Scientist: How does a nanobody grip a surface where greasy helical side chains lie among charged groups and loop backbone? The target is a carrier domain-containing protein from Xanthomonadales.

Target sequence: MPPRLSTLHKNWIACMESMEHRVREFISTTFPVDAGEELATHQNLLDAGVVDSIGVLTIVTWIEETFEVTVDDEDVLPENLGSIAGIMAYVERKQQEAGHAC

Starting nanobody: EVQLLESGGGEVQPGGSLRLSCAASGFTLSRGPMSWYRQAPGKQREWVSTIILNGETEYAESVKGRFTISRDNAKNTLYLQMSSLRAEDTAVYYCAAYFALSEDGSSRDYWGQGTLVTVKP

Colleague: It must cover the greasy parts without stranding polar groups. All structures and binding changes here are computed, not measured. Numbering is sequential along each chain, and mutations always name binder residues.

Scientist: In CDR2, L53's backbone hydrogen-bonds to target Q96; in CDR3, S102 grazes target H42. How would L53P with S102L fare against the start?

Colleague: Likely better, so this becomes the baseline for further mutations. P53 rests against target W12, and L102's backbone bonds to H42. Either could help.

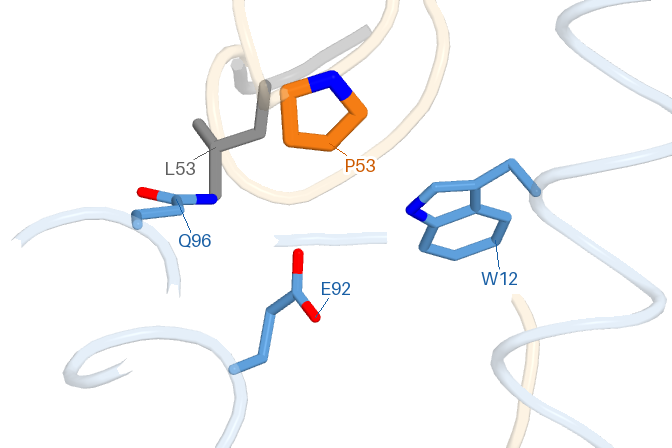
L53P near target W12, E92 and Q96, with the old side chain gray, the new orange and target residues blue. Dashes in these pictures mark polar contacts in a single prediction; the text counts only contacts that most of the models share.

Scientist: P33 in CDR1 lies against target H9 and W12, and I52 in CDR2 against target L8. What is the impact of P33M with I52V?

Colleague: Strongly negative, most likely. No reliable binding arrangement emerges, so contacts cannot explain it.

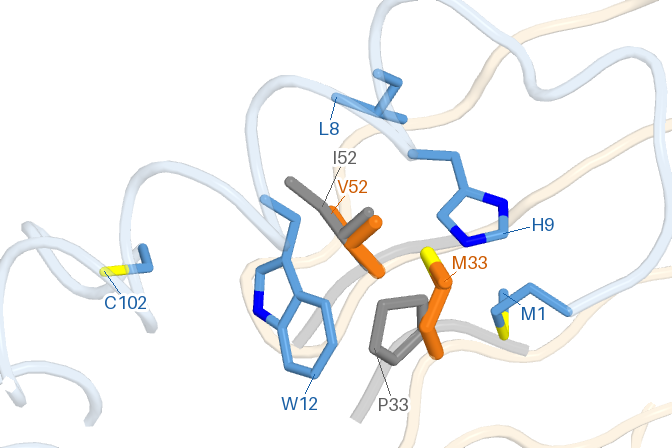
I52V and P33M near target L8, H9 and W12.

Scientist: Would I52F with P53L, changing residues that touch target L8 and W12, improve the binder?

Colleague: Probably not; it looks far worse. The binder cannot be placed with confidence, so crowding by larger side chains is only a guess.

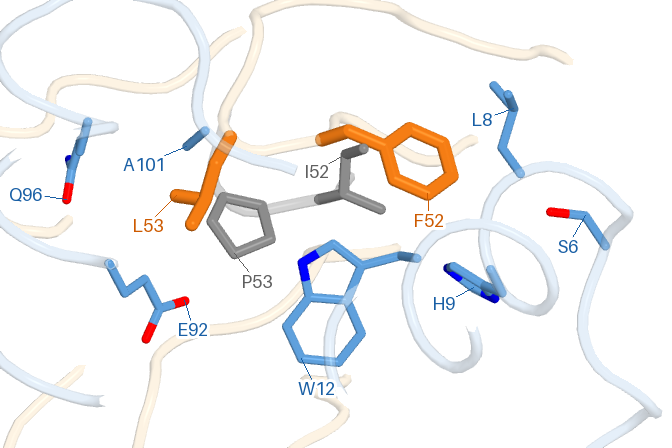
I52F and P53L near target L8, W12 and Q96.

Scientist: Beside P53 and its contact with target W12, N54 brushes target A101 and C102. How does predicted affinity respond to P53Q with N54V?

Colleague: Predicted affinity falls. Q53 meets target Q96 instead, and V54 has no lasting partner. Leaving the tryptophan may cost more than contacts gained elsewhere repay.

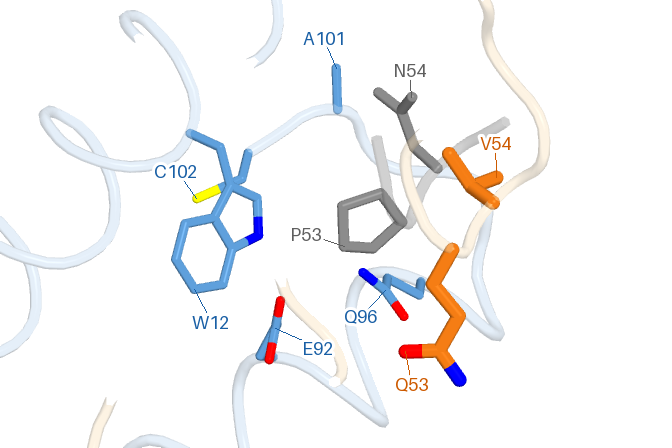
P53Q and N54V near target W12, Q96, A101 and C102.

Scientist: In CDR3, L101 touches target M88 and bonds through its backbone to target H42, while D109 skims target P2. Is weaker binding predicted for L101Y with D109Q?

Colleague: No, better binding is predicted, and both are kept. Y101 retains those contacts, reaches target E20 and T41, and hydrogen-bonds to target M16's backbone. A hydroxyl-tipped ring plausibly suits this partly polar patch. Q109 only grazes target L5 and H9, though removing a charge could contribute.

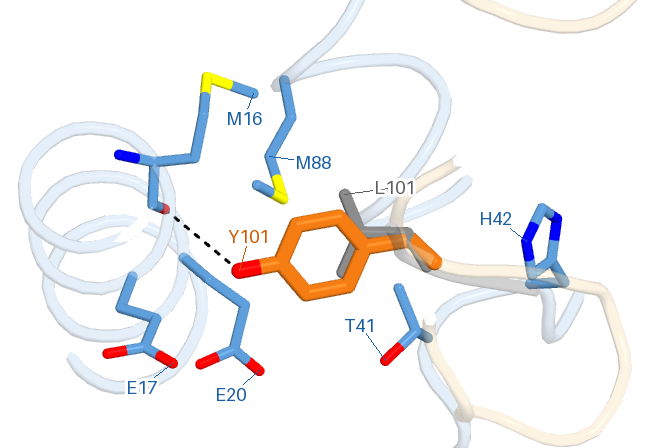
L101Y near target M16, E20, T41, H42 and M88.

Scientist: With Y101 in that patch and I52 now touching target L8 and W12, what does I52V with Y101H do to the complex?

Colleague: It is predicted to weaken it. V52 keeps both partners, but H101 misses target M16 and E20, suggesting histidine is too short.

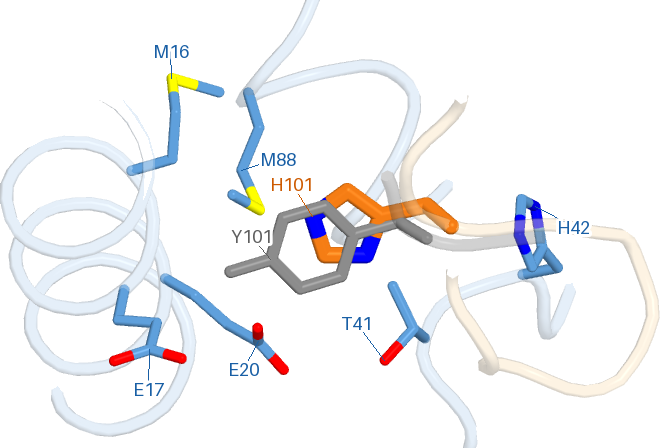
Y101H near target M16, E20, T41 and M88.

Scientist: E58 in CDR2 hydrogen-bonds to target S6 and the backbone of target T7 and L8. A100 in CDR3 touches target W12. How would E58F with A100V fare?

Colleague: Likely far worse than the baseline, with no trustworthy placement. An acid suits the exposed backbone amides at a helix's start, which phenylalanine cannot satisfy, though valine may share the blame.

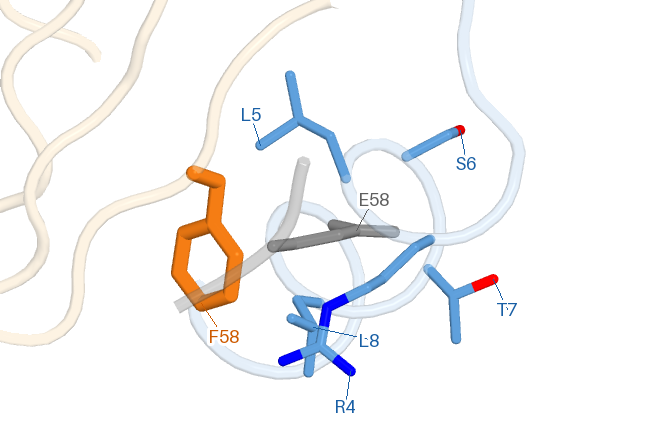
E58F near target S6, T7 and L8.

Scientist: P33 contacts target H9 and W12, and L102's backbone bonds to target H42. How would you describe the impact of P33L with L102T?

Colleague: Negative, most likely. L33 keeps both partners, but T102 loses the bond, and binder Y37, R45 and T50 lose contacts near the target's N-terminus. Perhaps the bulkier leucine shifts the binder.

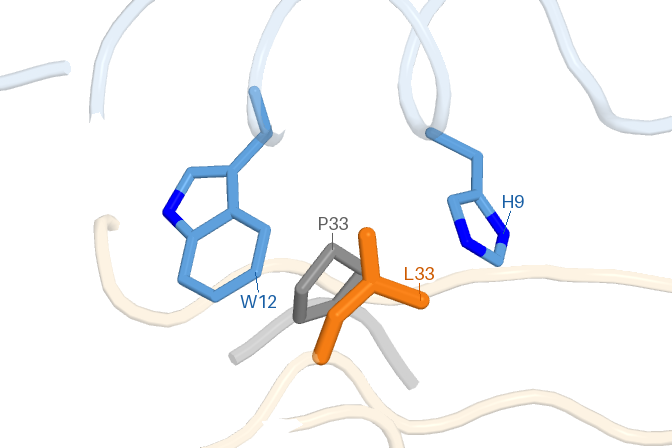
P33L near target H9 and W12.

Scientist: Y101 spans target M16, E20, T41 and M88, and both it and L102 bond to target H42. Would reverting them, Y101L with L102S, help?

Colleague: Probably not; it looks worse. Both backbone bonds to H42 survive, but L101 settles against target A85, M88 and A89, and CDR2 loses contacts. That again suggests tyrosine's reach matters.

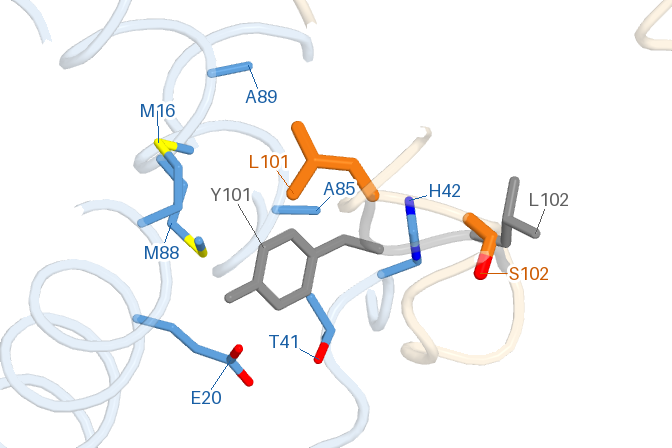
Y101L and L102S near target E20, H42, A85 and M88.

Scientist: T50 in CDR2 hydrogen-bonds to target S6, and Y98 in CDR3 covers target H9, W12 and I13. Describe the predicted affinity change from T50N with Y98T.

Colleague: Predicted affinity falls sharply. N50 keeps its bond, while T98 bonds to H9 but leaves W12 and I13. Losing the ring's broad cover is a likely cause.

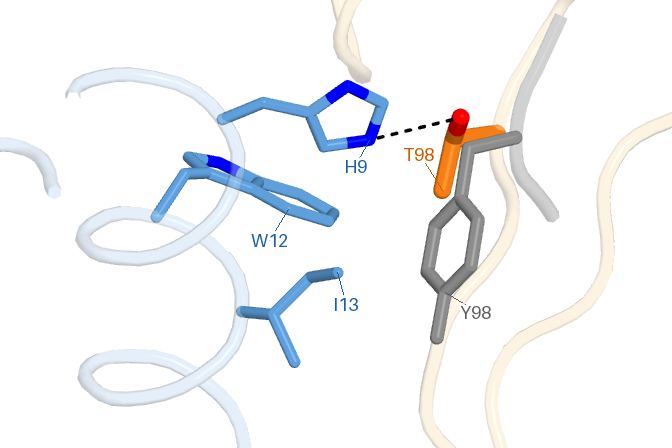
Y98T near target H9, W12 and I13.

Scientist: A100 touches target W12, and Q109 grazes target L5 and H9. Is the variant with A100L and Q109M expected to bind less well?

Colleague: No, better binding is expected, and this becomes the baseline. L100 spans target W12 and M16, probably burying more nonpolar surface, while M109 stays peripheral. Binder S30 gains a backbone bond to target Q96, and binder R31 now sits near the similarly positive target R93.

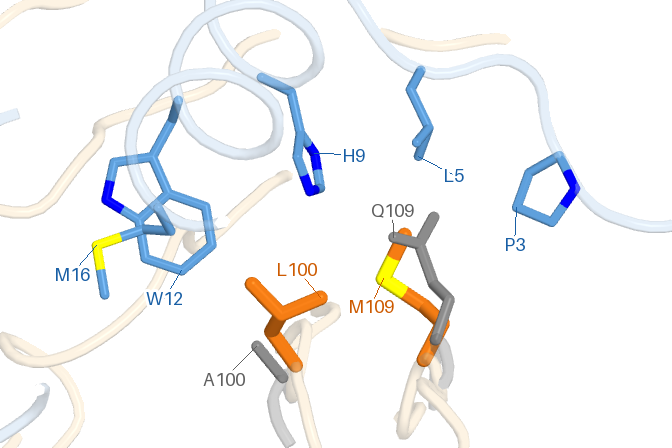
A100L and Q109M near target L5, H9, W12 and M16.

Scientist: E58 holds target S6 through L8, and Y98 covers the helix just beyond. What does E58K with Y98W do to the complex?

Colleague: It is predicted to weaken it greatly. The binder sits differently, with K58 forming a salt bridge to target D75 and W98 against a patch including target L46 and V76. These contacts probably reflect a lost fit at the original site.

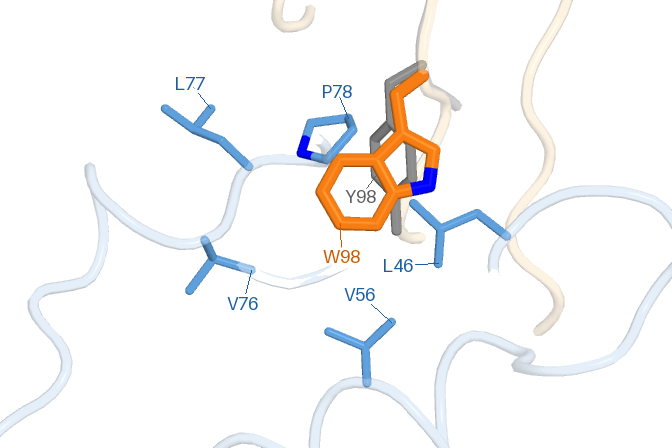
Y98W near target L46, V76 and L77, with the old binder laid onto the new pose.

Scientist: S30 in CDR1 bonds to target Q96, and E103 in CDR3 leans on target H42. How would S30I with E103Y compare?

Colleague: Likely worse than the baseline. Both still touch their partners, but I30 lacks the backbone bond, and binder Y101 loses target E20 and T41. Added bulk may displace the loops.

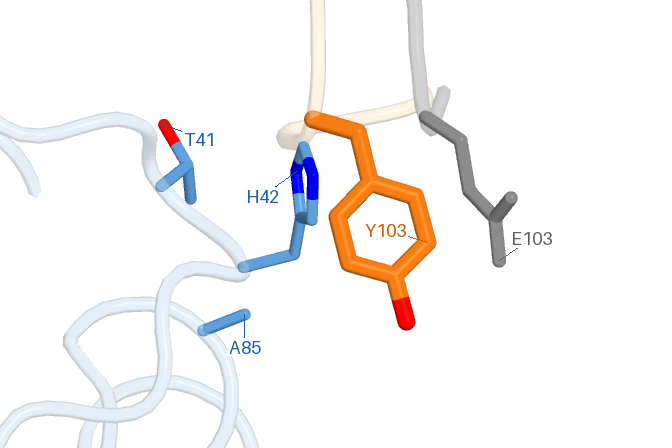
E103Y near target T41, H42 and A85.

Scientist: Given S30's bond to target Q96 and Y101's hold on target E20, T41, H42 and M88, what impact has S30Y with Y101N?

Colleague: Most likely a negative one. Y30 touches Q96 without that bond, and N101 makes no persistent contact. Asparagine seems too small and polar to replace the ring.

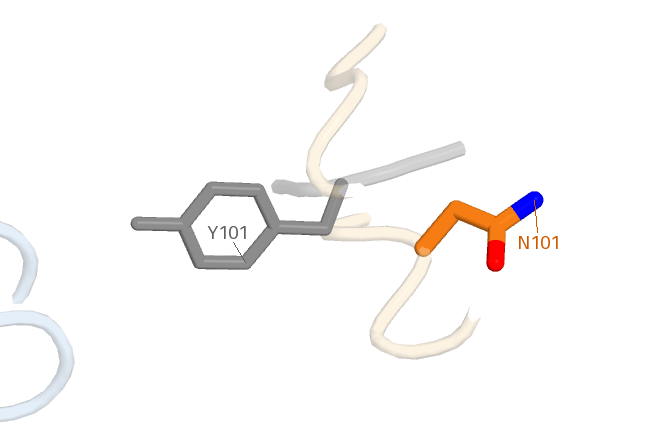
Y101N, with the old binder laid onto the new pose and no target residue close enough to draw.

Scientist: T50 now only skims target S6, L8 and H9, and T57 in CDR2 grazes L8. Would T50R with T57I make the binder better?

Colleague: Probably not; this variant looks worse. R50 hydrogen-bonds to S6 and H9 and I57 stays marginal, but binder Y37, W47 and I52 each lose a contact. Fitting arginine in may push its neighbours away.

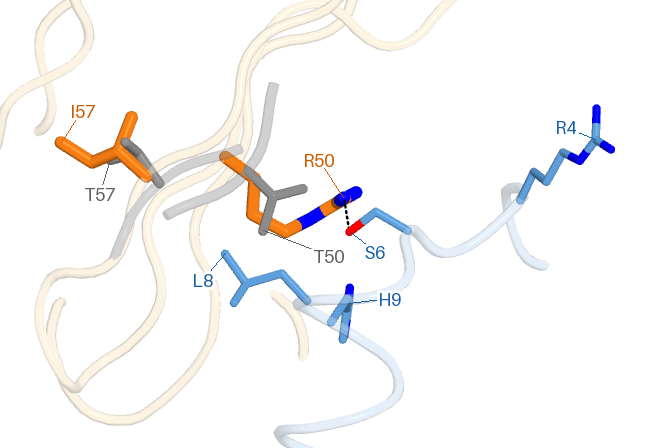
T50R and T57I near target S6, L8 and H9.

Scientist: R31 is near target R93, and E58 bonds to target S6, T7 and L8. How does predicted affinity change with R31S and E58D?

Colleague: Predicted affinity holds steady, and the baseline stays. S31 brushes target W12, and D58 touches L8 without the hydrogen bonds. Relieved repulsion might offset that loss, or the negative charge may matter more than those bonds.

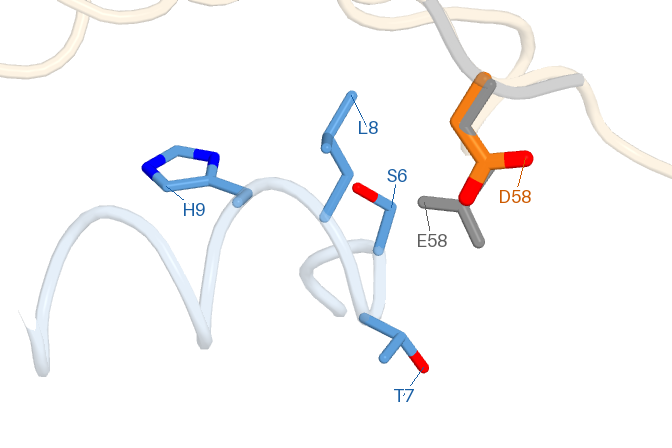
E58D near target S6, T7 and L8.

Scientist: P53 sits on target W12, and E58 at the start of that helix. Is weaker binding expected from P53T with E58I?

Colleague: Yes, much weaker binding is predicted. No dependable structure results, so the loss of proline and the loss of the acid cannot be disentangled.

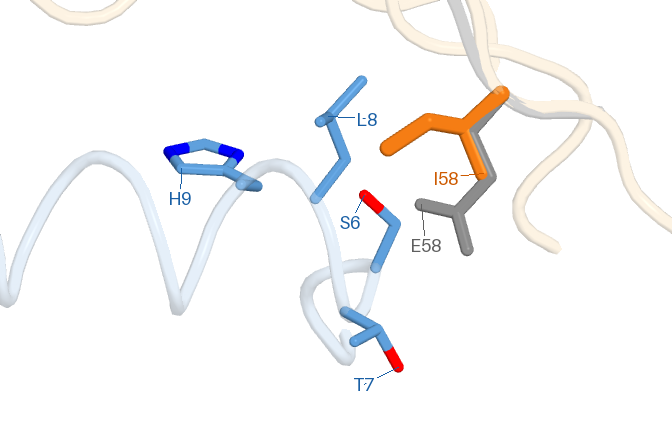
E58I near target S6, T7 and L8, with the variant laid onto the earlier design's pose.

Scientist: And P53L with M109V, changing that partner of target W12 and a light contact with target L5 and H9? What happens to the complex?

Colleague: It is predicted to weaken greatly. L53 meets target E92 and Q96 instead, binder I52 also loses W12, and V109 has no stable contact. Proline may shape CDR2 around the tryptophan.

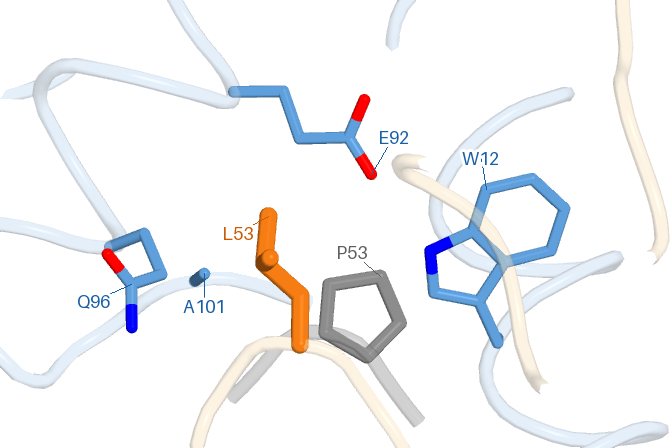
P53L near target W12, E92 and Q96.

Scientist: Which design comes out best?

Colleague: The one carrying L53P, A100L, L101Y, S102L and D109M. Its predicted binding is far better than the start's, with moderate confidence in the interface.

Its sequence: EVQLLESGGGEVQPGGSLRLSCAASGFTLSRGPMSWYRQAPGKQREWVSTIIPNGETEYAESVKGRFTISRDNAKNTLYLQMSSLRAEDTAVYYCAAYFLYLEDGSSRMYWGQGTLVTVKP

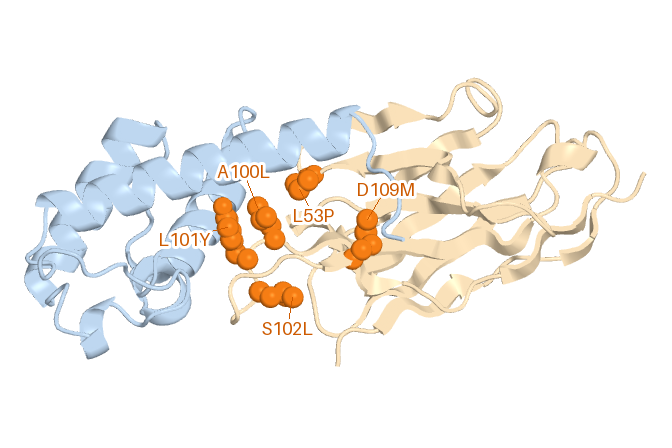
The final complex, with the target pale blue, the binder pale orange and side chains that differ from the start as orange spheres.

Scientist: So what does this target want from a binder?

Colleague: The predictions favor nonpolar cover around target W12, supplied by binder P33, I52, P53, Y98 and L100. They favor tyrosine at binder position 101, CDR3 backbone bonds to target H42, and an acid at binder position 58 facing target S6 through L8. Framework Y37, W47 and W111 cover the target's N-terminal loop.

They disfavor replacing either proline, shrinking either CDR3 tyrosine at 98 or 101, adding bulk at binder positions 30 or 50, and making 58 hydrophobic or positive. Because the mutations come in pairs, each single-position preference remains an inference.